The target was antibiotic biosynthesis monooxygenase from Pseudomonadota: MSKQITVLAIARAKPGMEAELGKRLLAMVEPSRTEEGCISYDMHQSNEDPAVWMAYETWRSDEDLTLHFEKPYLRAFAETAEEVVAEPINIQKFSIKS

The starting antibody Fv, with heavy chain (HC) and light chain (LC) each numbered sequentially: VH: QVQLQQSGPRLVRPSQTLSLTCAISGDSITRKFKDWSWIRQSPSRGLEWLGRTSFWKGWTNYYAVSVKSRITVNPDTSRNQFTLQLNSVTPEDTALYYCARLNMLYKPSLTVDYWGQGTLVTVSS VL: QSALTQPASVSGSPGQSITISCTGTSSDFGYEDGVSWYQQHPDKAPKVLLYDGFIRASGVSSRFSGSKSGNTASLTISGLQAEDQADYHCSSLTSDGNIVFGGGTKLTVL

Co-folded model of the target and the binder:
């Protein structure tokens, strides 16, 4: 039932909001790492396009990912995301096969 | 708090136009990553999405194939509301009509996060 | 035009787990993980349970969870309670920007 999942969350900043999006995304790193279900949580910026940011996340279970999205800092980010993102945030889930 | 308040007539005669209004409080109709939708519910067809209006770099409308030739969804930014107009109604259009906000922040975005109170519209002579 | 396919009814006893399926075509699931779930008690508007198959709405019990495999999405309710007796609907955003709903599933808690 419970099994580890990997998440890629990809966001694109509005023109002129690249650093502000990054700042808001980086602010979630330490709180996310304190969550019981968080195995790892690493924020990345694209080398080719500074508007593109990617979180590479590993969670103990699907339920722990669900609990992550219920956190106040996640909800607060979502409420103001329209200020900084150019398009919907792409969230994809993967299973480790190695 | 986001609230969607519906208004409009509850009885419409066949061949006329059904018109409903949804007033938005606690949010802006131009908020990014939110679409504004009409959905109806009947015992025979269940929940049925009718159409939505989306604001990105201007207004774009999407309509269900089943009603595409008869439907218009109109945003009104000055009143922070949107309307449904369904032309040439028949008794088959009798249903409980809801307005709704769609949350589109996370891809894929498919979720109604707020529903109006519902308006039962009867189409009969 | 076909709605997503759900069983017309399911039943379970208090404390059991049940699963409600939602099946469509690949074009019905234009955005792979875009299945949402709604609970509707009699004479009330539906309320969202799950966004996009895995994001639980504020105030929704952890007993509700979702998954998807291919063209079949599933809502699982663990630890059934009497208040879970309701209609359950799924929805998806199609590849052409339309929204489709399932026909609904009546859950009876016996």
């Amino acid at each position: 039932m419970s099994k580890q999942i990997t998440v890629l969350a990809i966001a694109r900043a509005k023109p002129g909001m690249e650093a502000e999006l990054g700042k808001r995304l980086l602010a979630m790193v330490e709180p996310s790492r304190t969550e019981e279900g968080c195995i790892s949580y690493d924020m990345h910026q694209s080398n080719e396009d500074p508007a593109v940011w990617m979180a590479y996340e590993t969670w103990r279970s699907d339920e722990d990912l669900t609990l992550h999205f219920e956190k106040p800092y996640l909800r607060a980010f979502a409420e103001t995301a329209e200020e900084v993102v150019a398009e919907p945030i792409n969230i994809q889930k993967f299973s480790i096969k190695s | 708090q986001v609230q969607l308040q519906q208004s409009g007539p509850r009885l419409v005669r066949p061949s006329q136009t059904l018109s409903l209004t949804c007033a938005i409080s606690g949010d802006s109709i131009t908020r990014k990553f939110k679409d504004w939708s009409w959905i109806r519910q009947s015992p025979s067809r269940g929940l049925e999405w009718l159409g939505r209006t989306s604001f990105w770099k201007g207004w774009t409308n999407y309509y269900a194939v089943s009603v595409k030739s008869r439907i218009t969804v109109n945003p009104d930014t000055s009143r922070n509301q949107f309307t449904l107009q369904l032309n040439s109604v028949t008794p088959e259009d009798t249903a409980l009509y809801y307005c709704a906000r769609l949350n589109m922040l996370y891809k894929p975005s498919l979720t109604v996060d707020y529903w109006g109170q519902g308006t039962l519209v009867t189409v009969s002579s | 035009q076909s709605a997503l396919t759900q069983p017309a009814s399911v039943s379970g006893s208090p404390g059991q787990s049940i699963t409600i399926s939602c099946t469509g075509t690949s074009s019905d699931f234009g955005y792979e993980d875009g299945v949402s779930w709604y609970q509707q008690h009699p004479d009330k508007a539906p309320k969202v349970l799950l966004y996009d198959g895995f994001i639980r709405a504020s105030g929704v019990s952890s007993r509700f969870s979702g998954s998807k495999s291919g063209n079949t999405a599933s809502l699982t309710i663990s630890g059934l309670q009497a208040e879970d007796q309701a209609d359950y609907h799924c929805s998806s955003l199609t590849s052409d920007g339309n929204i489709v709903f399932g026909g609904g599933t009546k859950l009876t808690v016996l």

Nothing was measured in the lab; every structure and every effect on binding came from computational prediction.

Round 1 combined HC R31K and HC K32Y, and the variant was predicted to bind about as strongly as the starting design, the initial incumbent. In CDR-H1, Lys31 kept arginine's packing and salt bridge with target Glu82, suggesting that either long, positive side chain could serve. HC Tyr32 only grazed Glu82, losing the backbone hydrogen bond that Lys32 had made. Neither mutation was kept.

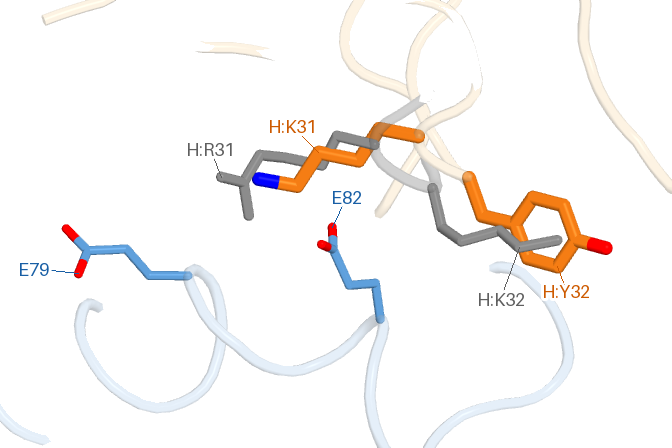
HC R31K and HC K32Y beside target Glu79 and Glu82, with old side chains gray, new ones orange and target residues blue. Dashes in these pictures mark polar contacts in a single prediction; the discussion ignores those that don't recur across predictions.

With HC S28F in round 2, predicted affinity stayed about level with the incumbent's. Neither serine nor phenylalanine made steady target contact from this CDR-H1 position, so the added ring apparently had nothing to rest against. It was not retained.

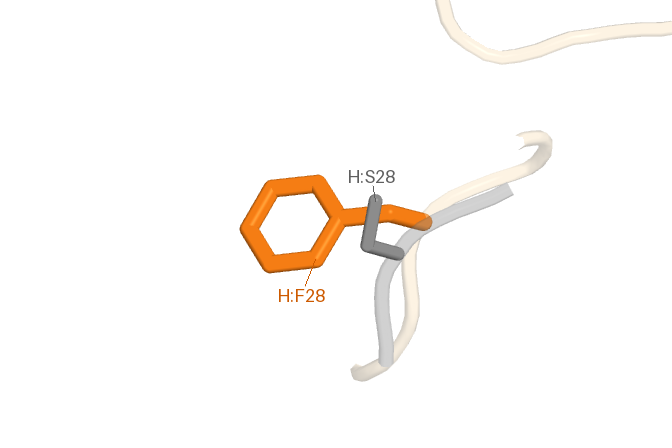
HC S28F, with no target residue close enough to be drawn.

In round 3, modelled binding with HC Y106H worsened sharply. Tyr106 in CDR-H3 had packed against target Phe69, Ile89 and Ile91, a hydrophobic patch spanning a helix, a loop and a strand. The variant could not be placed reliably, but histidine's smaller, more polar ring was plausibly a poor match for that surface.

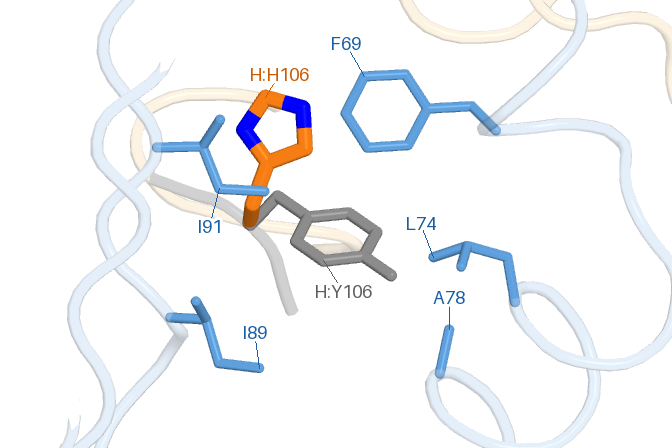
HC Y106H with target Phe69, Leu74, Ala78, Ile89 and Ile91.

With LC R56S included in round 4, the binder was expected to underperform the incumbent. Arg56 in CDR-L2 had formed salt bridges with target Glu63 and Glu70 and lain against Thr66 and Glu70. No dependable pose emerged for the variant; a short, neutral serine presumably could neither span this acidic helical surface nor complement its charge.

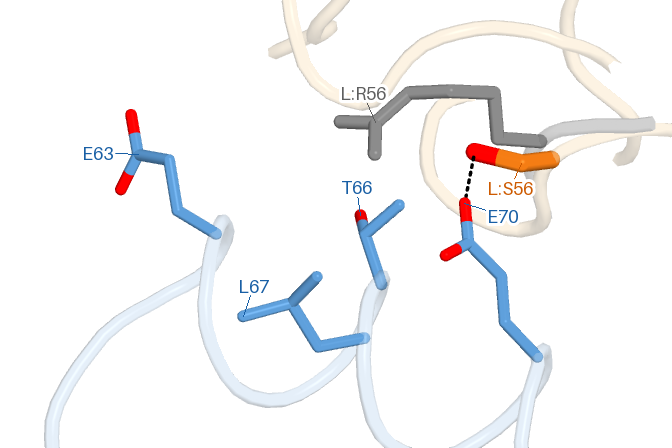
LC R56S with target Glu63, Thr66, Leu67 and Glu70.

Under HC F33D in round 5, the predicted interaction was strongly disfavoured. Phe33 in CDR-H1 had rested on target Glu82, Val85, Glu87 and Pro88, where a helix gives way to a loop. The variant's placement was uncertain. Aspartate removed a broad packing surface and would have brought negative charge near two glutamates, either of which could have hurt.

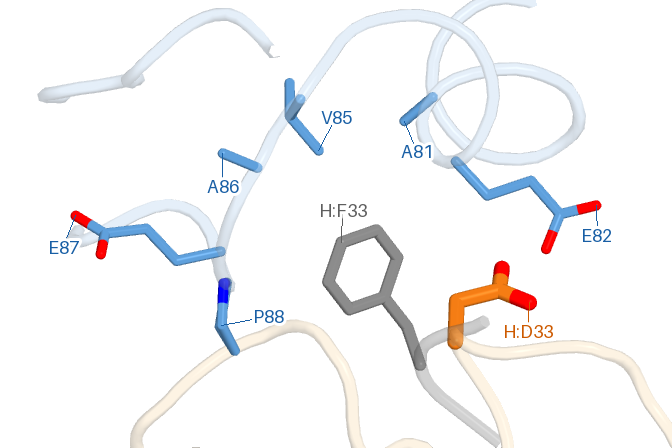
HC F33D laid onto the incumbent's pose, with target Glu82, Val85, Glu87 and Pro88.

The HC L105F variant of round 6 was predicted to bind much less strongly. Leu105 in CDR-H3 had fitted against target Ala78, Ala81 and Ile89, sharing a backbone-to-backbone hydrogen bond with Ile89. The variant gave no trustworthy pose. Since phenylalanine is also hydrophobic, the likely problem was shape, with a rigid ring crowding a site that suited leucine.

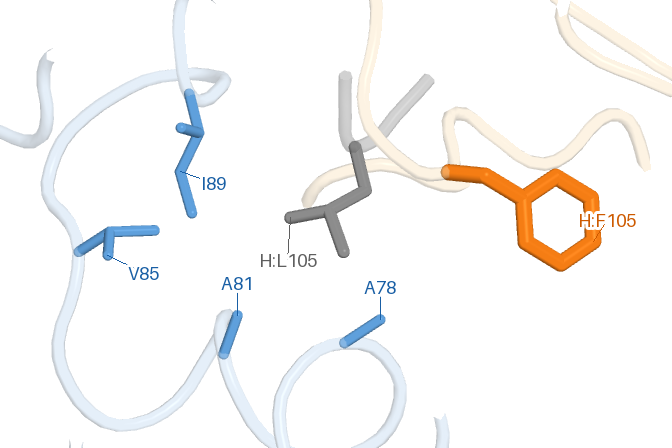
HC L105F with target Ala78, Ala81, Val85 and Ile89.

When round 7 paired HC K32Y with LC A57W, predicted affinity decreased. HC Lys32 had made a backbone hydrogen bond to target Glu82, while LC Ala57 in CDR-L2 had just brushed target Arg75. The new contacts were unresolved. HC K32Y had been tolerated alongside R31K, which cast suspicion on the bulky tryptophan, though neither mutation was tested alone.

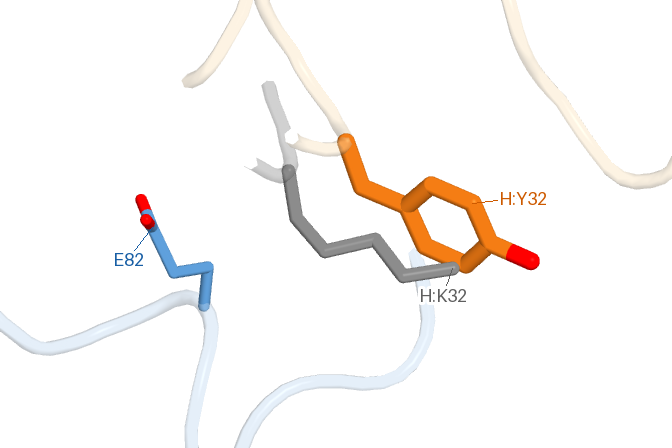
HC K32Y beside target Glu82.

In round 8, computed binding with HC Y106D worsened greatly. The mutation removed the ring that had covered target Phe69, Ile89 and Ile91, and the complex could not be modelled with confidence. Burying a carboxylate among nonpolar groups is costly, and together with the histidine result this suggested a need for a large, mostly hydrophobic side chain.

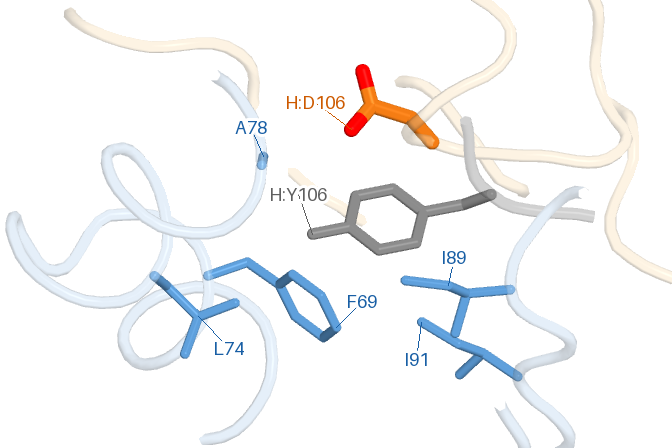
HC Y106D laid onto the incumbent's pose, with target Phe69, Leu74, Ala78, Ile89 and Ile91.

Carrying LC A57L in round 9, the binder was predicted to fall behind the incumbent, still the starting design. Alanine had made only glancing contact with target Arg75, and the leucine variant had no reliable placement. So faint a contact explained little, but the leucine and tryptophan variants both fitted the idea that room here was limited.

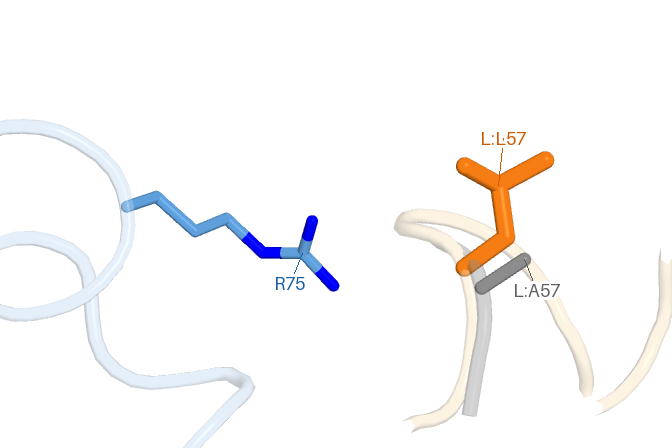
LC A57L beside target Arg75.

Under HC M104G in round 10, the modelled interaction was favoured, and the variant became the incumbent. Methionine and glycine alike scarcely reached target Pro88, so contacts did not explain the gain. Glycine may have helped CDR-H3 adopt a backbone shape that seated the neighbouring HC Leu105 and Tyr106 more comfortably.

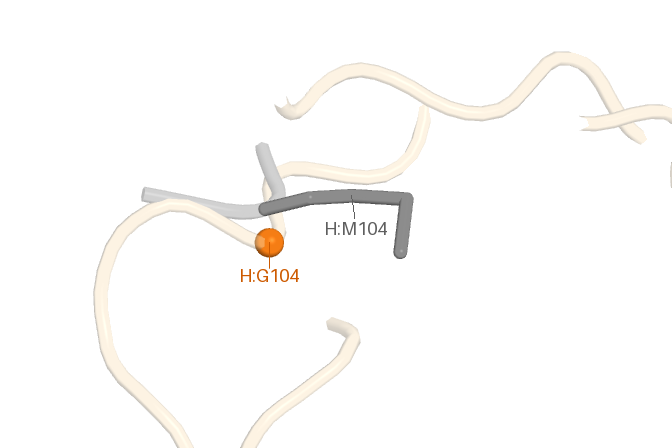
HC M104G, with no target residue near enough to be shown.

Round 11 combined LC G30P and LC D33N, and this variant was predicted to bind more strongly than the incumbent. In CDR-L1, Asp33 had packed against target Lys93, whereas Asn33 hydrogen-bonded to the backbone of target Ile91. An amide can donate a hydrogen bond to a strand's backbone, which a carboxylate cannot. LC position 30 made no steady contact before or after, though proline could have stiffened the loop. Their contributions could not be separated, and both were carried forward.

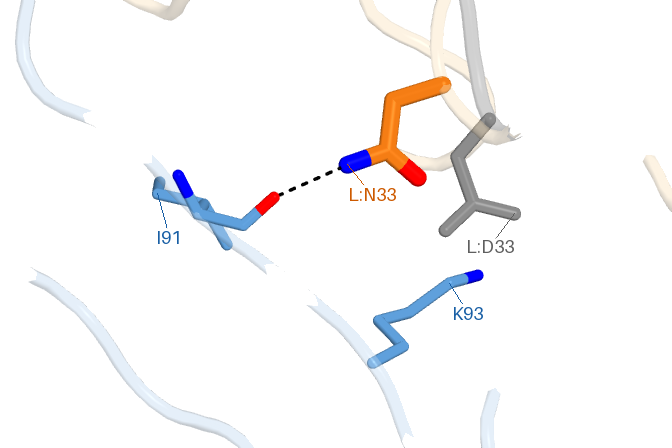
LC D33N with target Ile91 and Lys93.

With LC R56Q in round 12, predicted affinity dropped steeply. In the incumbent, this arginine had paired with target Glu63 and Glu70, packed against Thr66 and Glu70, and made a backbone hydrogen bond to Arg75. Glutamine kept only the Thr66 packing, and a new contact between LC Phe54 and target Lys93 did not compensate. Length and polarity without positive charge seemed insufficient.

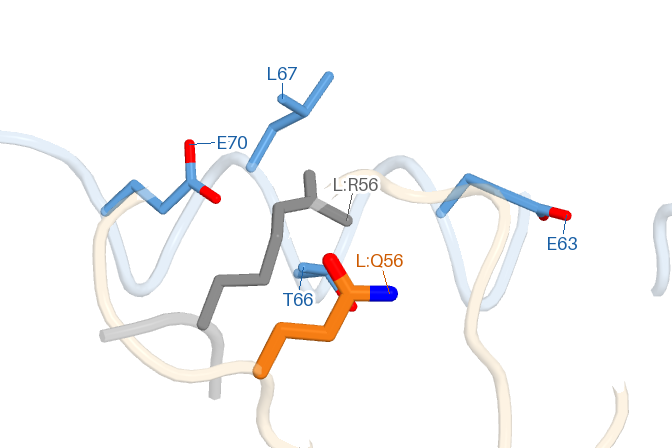
LC R56Q with target Glu63, Thr66, Leu67 and Glu70.

Round 13 applied HC F33D to the updated incumbent, and modelled binding again worsened severely. The ring that had lain on target Glu82, Val85, Glu87 and Pro88 was gone, and no convincing pose was found. The mutations adopted in other loops had apparently not made aspartate acceptable here.

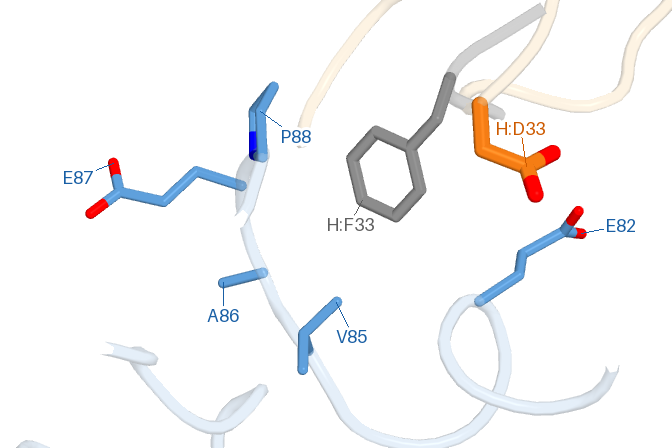
HC F33D laid onto the incumbent's pose, with target Glu82, Val85, Ala86, Glu87 and Pro88.

With HC R31S included in round 14, the binder was expected to trail the incumbent by a wide margin. Arginine's packing and salt bridge with target Glu82 disappeared, and serine, probably too short to reach, made no steady contact. Elsewhere, LC Phe54 gained packing against target Lys93, while LC Arg56 stopped packing against target Glu70.

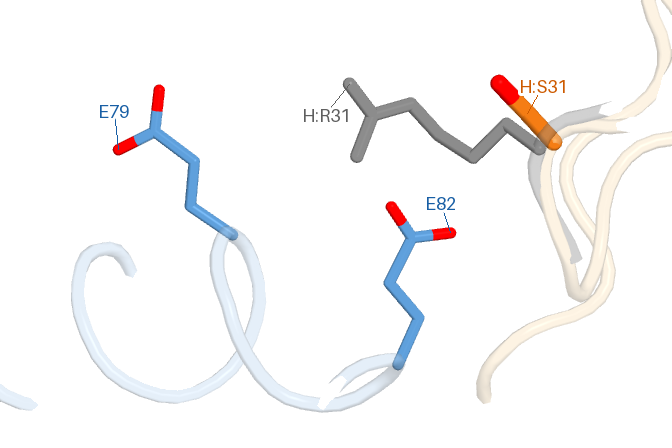
HC R31S with target Glu79 and Glu82.

Under HC R31H in round 15, the predicted interaction was essentially unaffected, and the incumbent stayed. Histidine lost the salt bridge but still leaned on target Glu82. Contact with target Ala86 passed from HC Trp56 to HC Phe33, and HC Lys107 gained a backbone-to-backbone hydrogen bond with target Ile91. Set beside serine, this suggested that reaching Glu82 mattered more than pairing with its charge, although the added hydrogen bond might have offset a loss.

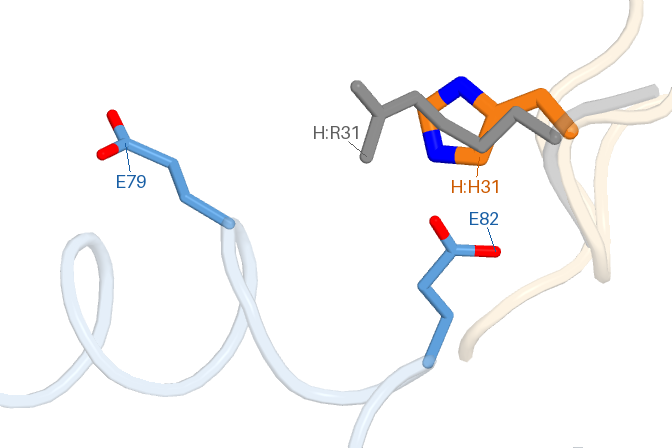
HC R31H with target Glu79 and Glu82.

The round 16 variant, HC R31Y with LC S58W, was expected to bind far less strongly. HC Arg31 had engaged target Glu82 through packing and charge, while LC Ser58 in CDR-L2 had only skimmed target Arg75. Either large aromatic residue could have caused crowding, but with no dependable pose and no separate tests, the cause remained open.

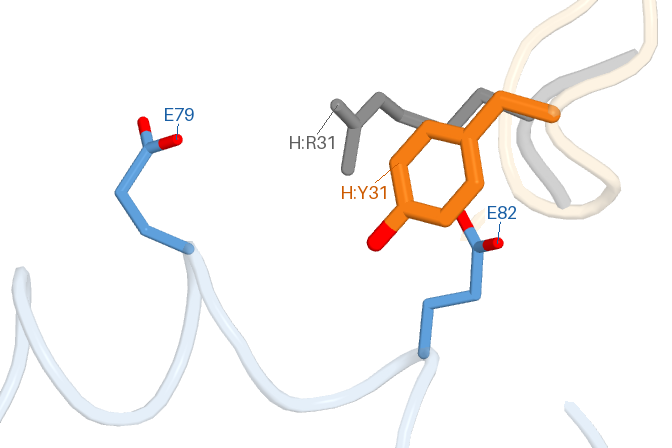
HC R31Y laid onto the incumbent's pose, with target Glu79 and Glu82.

With HC P108G in round 17, predicted affinity increased greatly, and the variant became the incumbent. Neither residue made steady target contact from this CDR-H3 position. Elsewhere, LC Glu32 gained packing against target Lys93, and HC Lys107 lost its packing against target Pro88. These small shifts hardly accounted for the size of the gain. Releasing proline's constraint on the backbone may have let the loop settle better along the target.

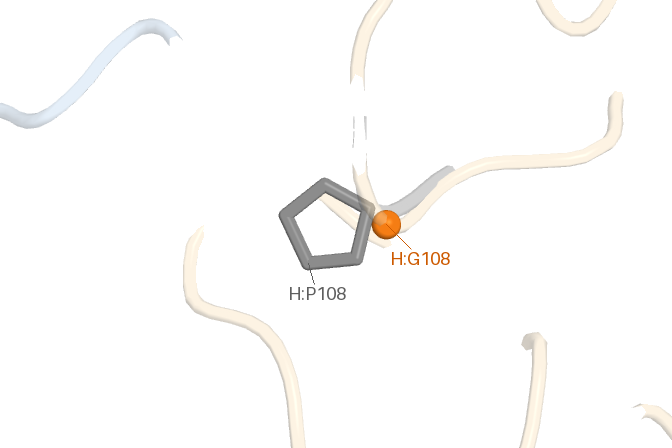
HC P108G, with no target residue close enough to appear.

In round 18, computed binding with HC Y106F and LC R56D worsened, and neither was kept. HC Phe106 still packed against target Ile89 and Ile91 but no longer against Phe69. LC Asp56 gave up arginine's contacts, including the salt bridges to target Glu63 and Glu70, and merely grazed Phe69. LC Glu32 also lost its packing against target Lys93, and LC Phe54 its backbone hydrogen bond to target Thr66. Charge reversal beside the glutamates was a plausible cause, but the missing tyrosine hydroxyl could also have contributed.

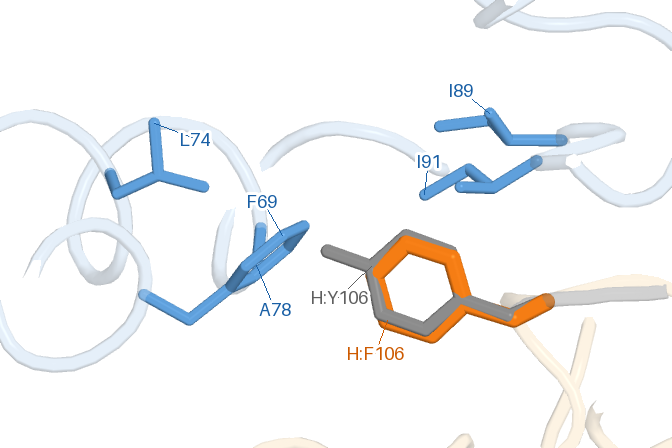
HC Y106F with target Phe69, Leu74, Ala78, Ile89 and Ile91.

The best design overall came from round 17 and carried HC M104G, HC P108G, LC G30P and LC D33N. It was predicted to bind far better than the start, with a confidently modelled interface.

Its sequence was: VH: QVQLQQSGPRLVRPSQTLSLTCAISGDSITRKFKDWSWIRQSPSRGLEWLGRTSFWKGWTNYYAVSVKSRITVNPDTSRNQFTLQLNSVTPEDTALYYCARLNGLYKGSLTVDYWGQGTLVTVSS VL: QSALTQPASVSGSPGQSITISCTGTSSDFPYENGVSWYQQHPDKAPKVLLYDGFIRASGVSSRFSGSKSGNTASLTISGLQAEDQADYHCSSLTSDGNIVFGGGTKLTVL

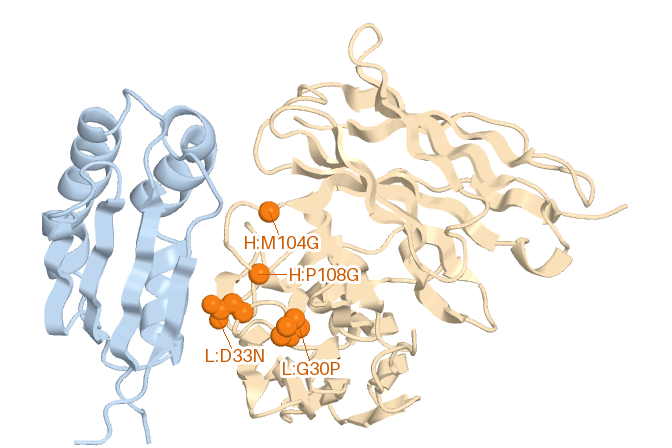
The whole final complex, with the target pale blue, the binder pale orange and side chains that differ from the start as orange spheres.

The predictions favoured a hydrophobic centre, with HC Leu105 against target Ala78, Ala81 and Ile89, and HC Tyr106 against target Phe69, Ile89 and Ile91. On one side, the aromatic HC Phe33 and Trp56 covered the target loop from Val85 to Pro88; on the other, LC Phe54 and Ile55 met target Phe69. Hydrogen bonds to the target's backbone ran alongside, from HC Leu105 and Lys107 to Ile89, LC Asn33 to Ile91, and LC Glu32 to Lys93.

Around that centre, the models preferred arginine at LC 56 for target Glu63 and Glu70, and a side chain at HC 31 able to pack against target Glu82, whether arginine, lysine or histidine. They also favoured glycine at HC 104 and 108, flanking the contacting residues of CDR-H3, and LC Pro30 together with Asn33. They argued against aspartate at HC 33 or 106, histidine at HC 106, phenylalanine at HC 105, serine at HC 31, added bulk at LC 57, and loss of the positive charge at LC 56.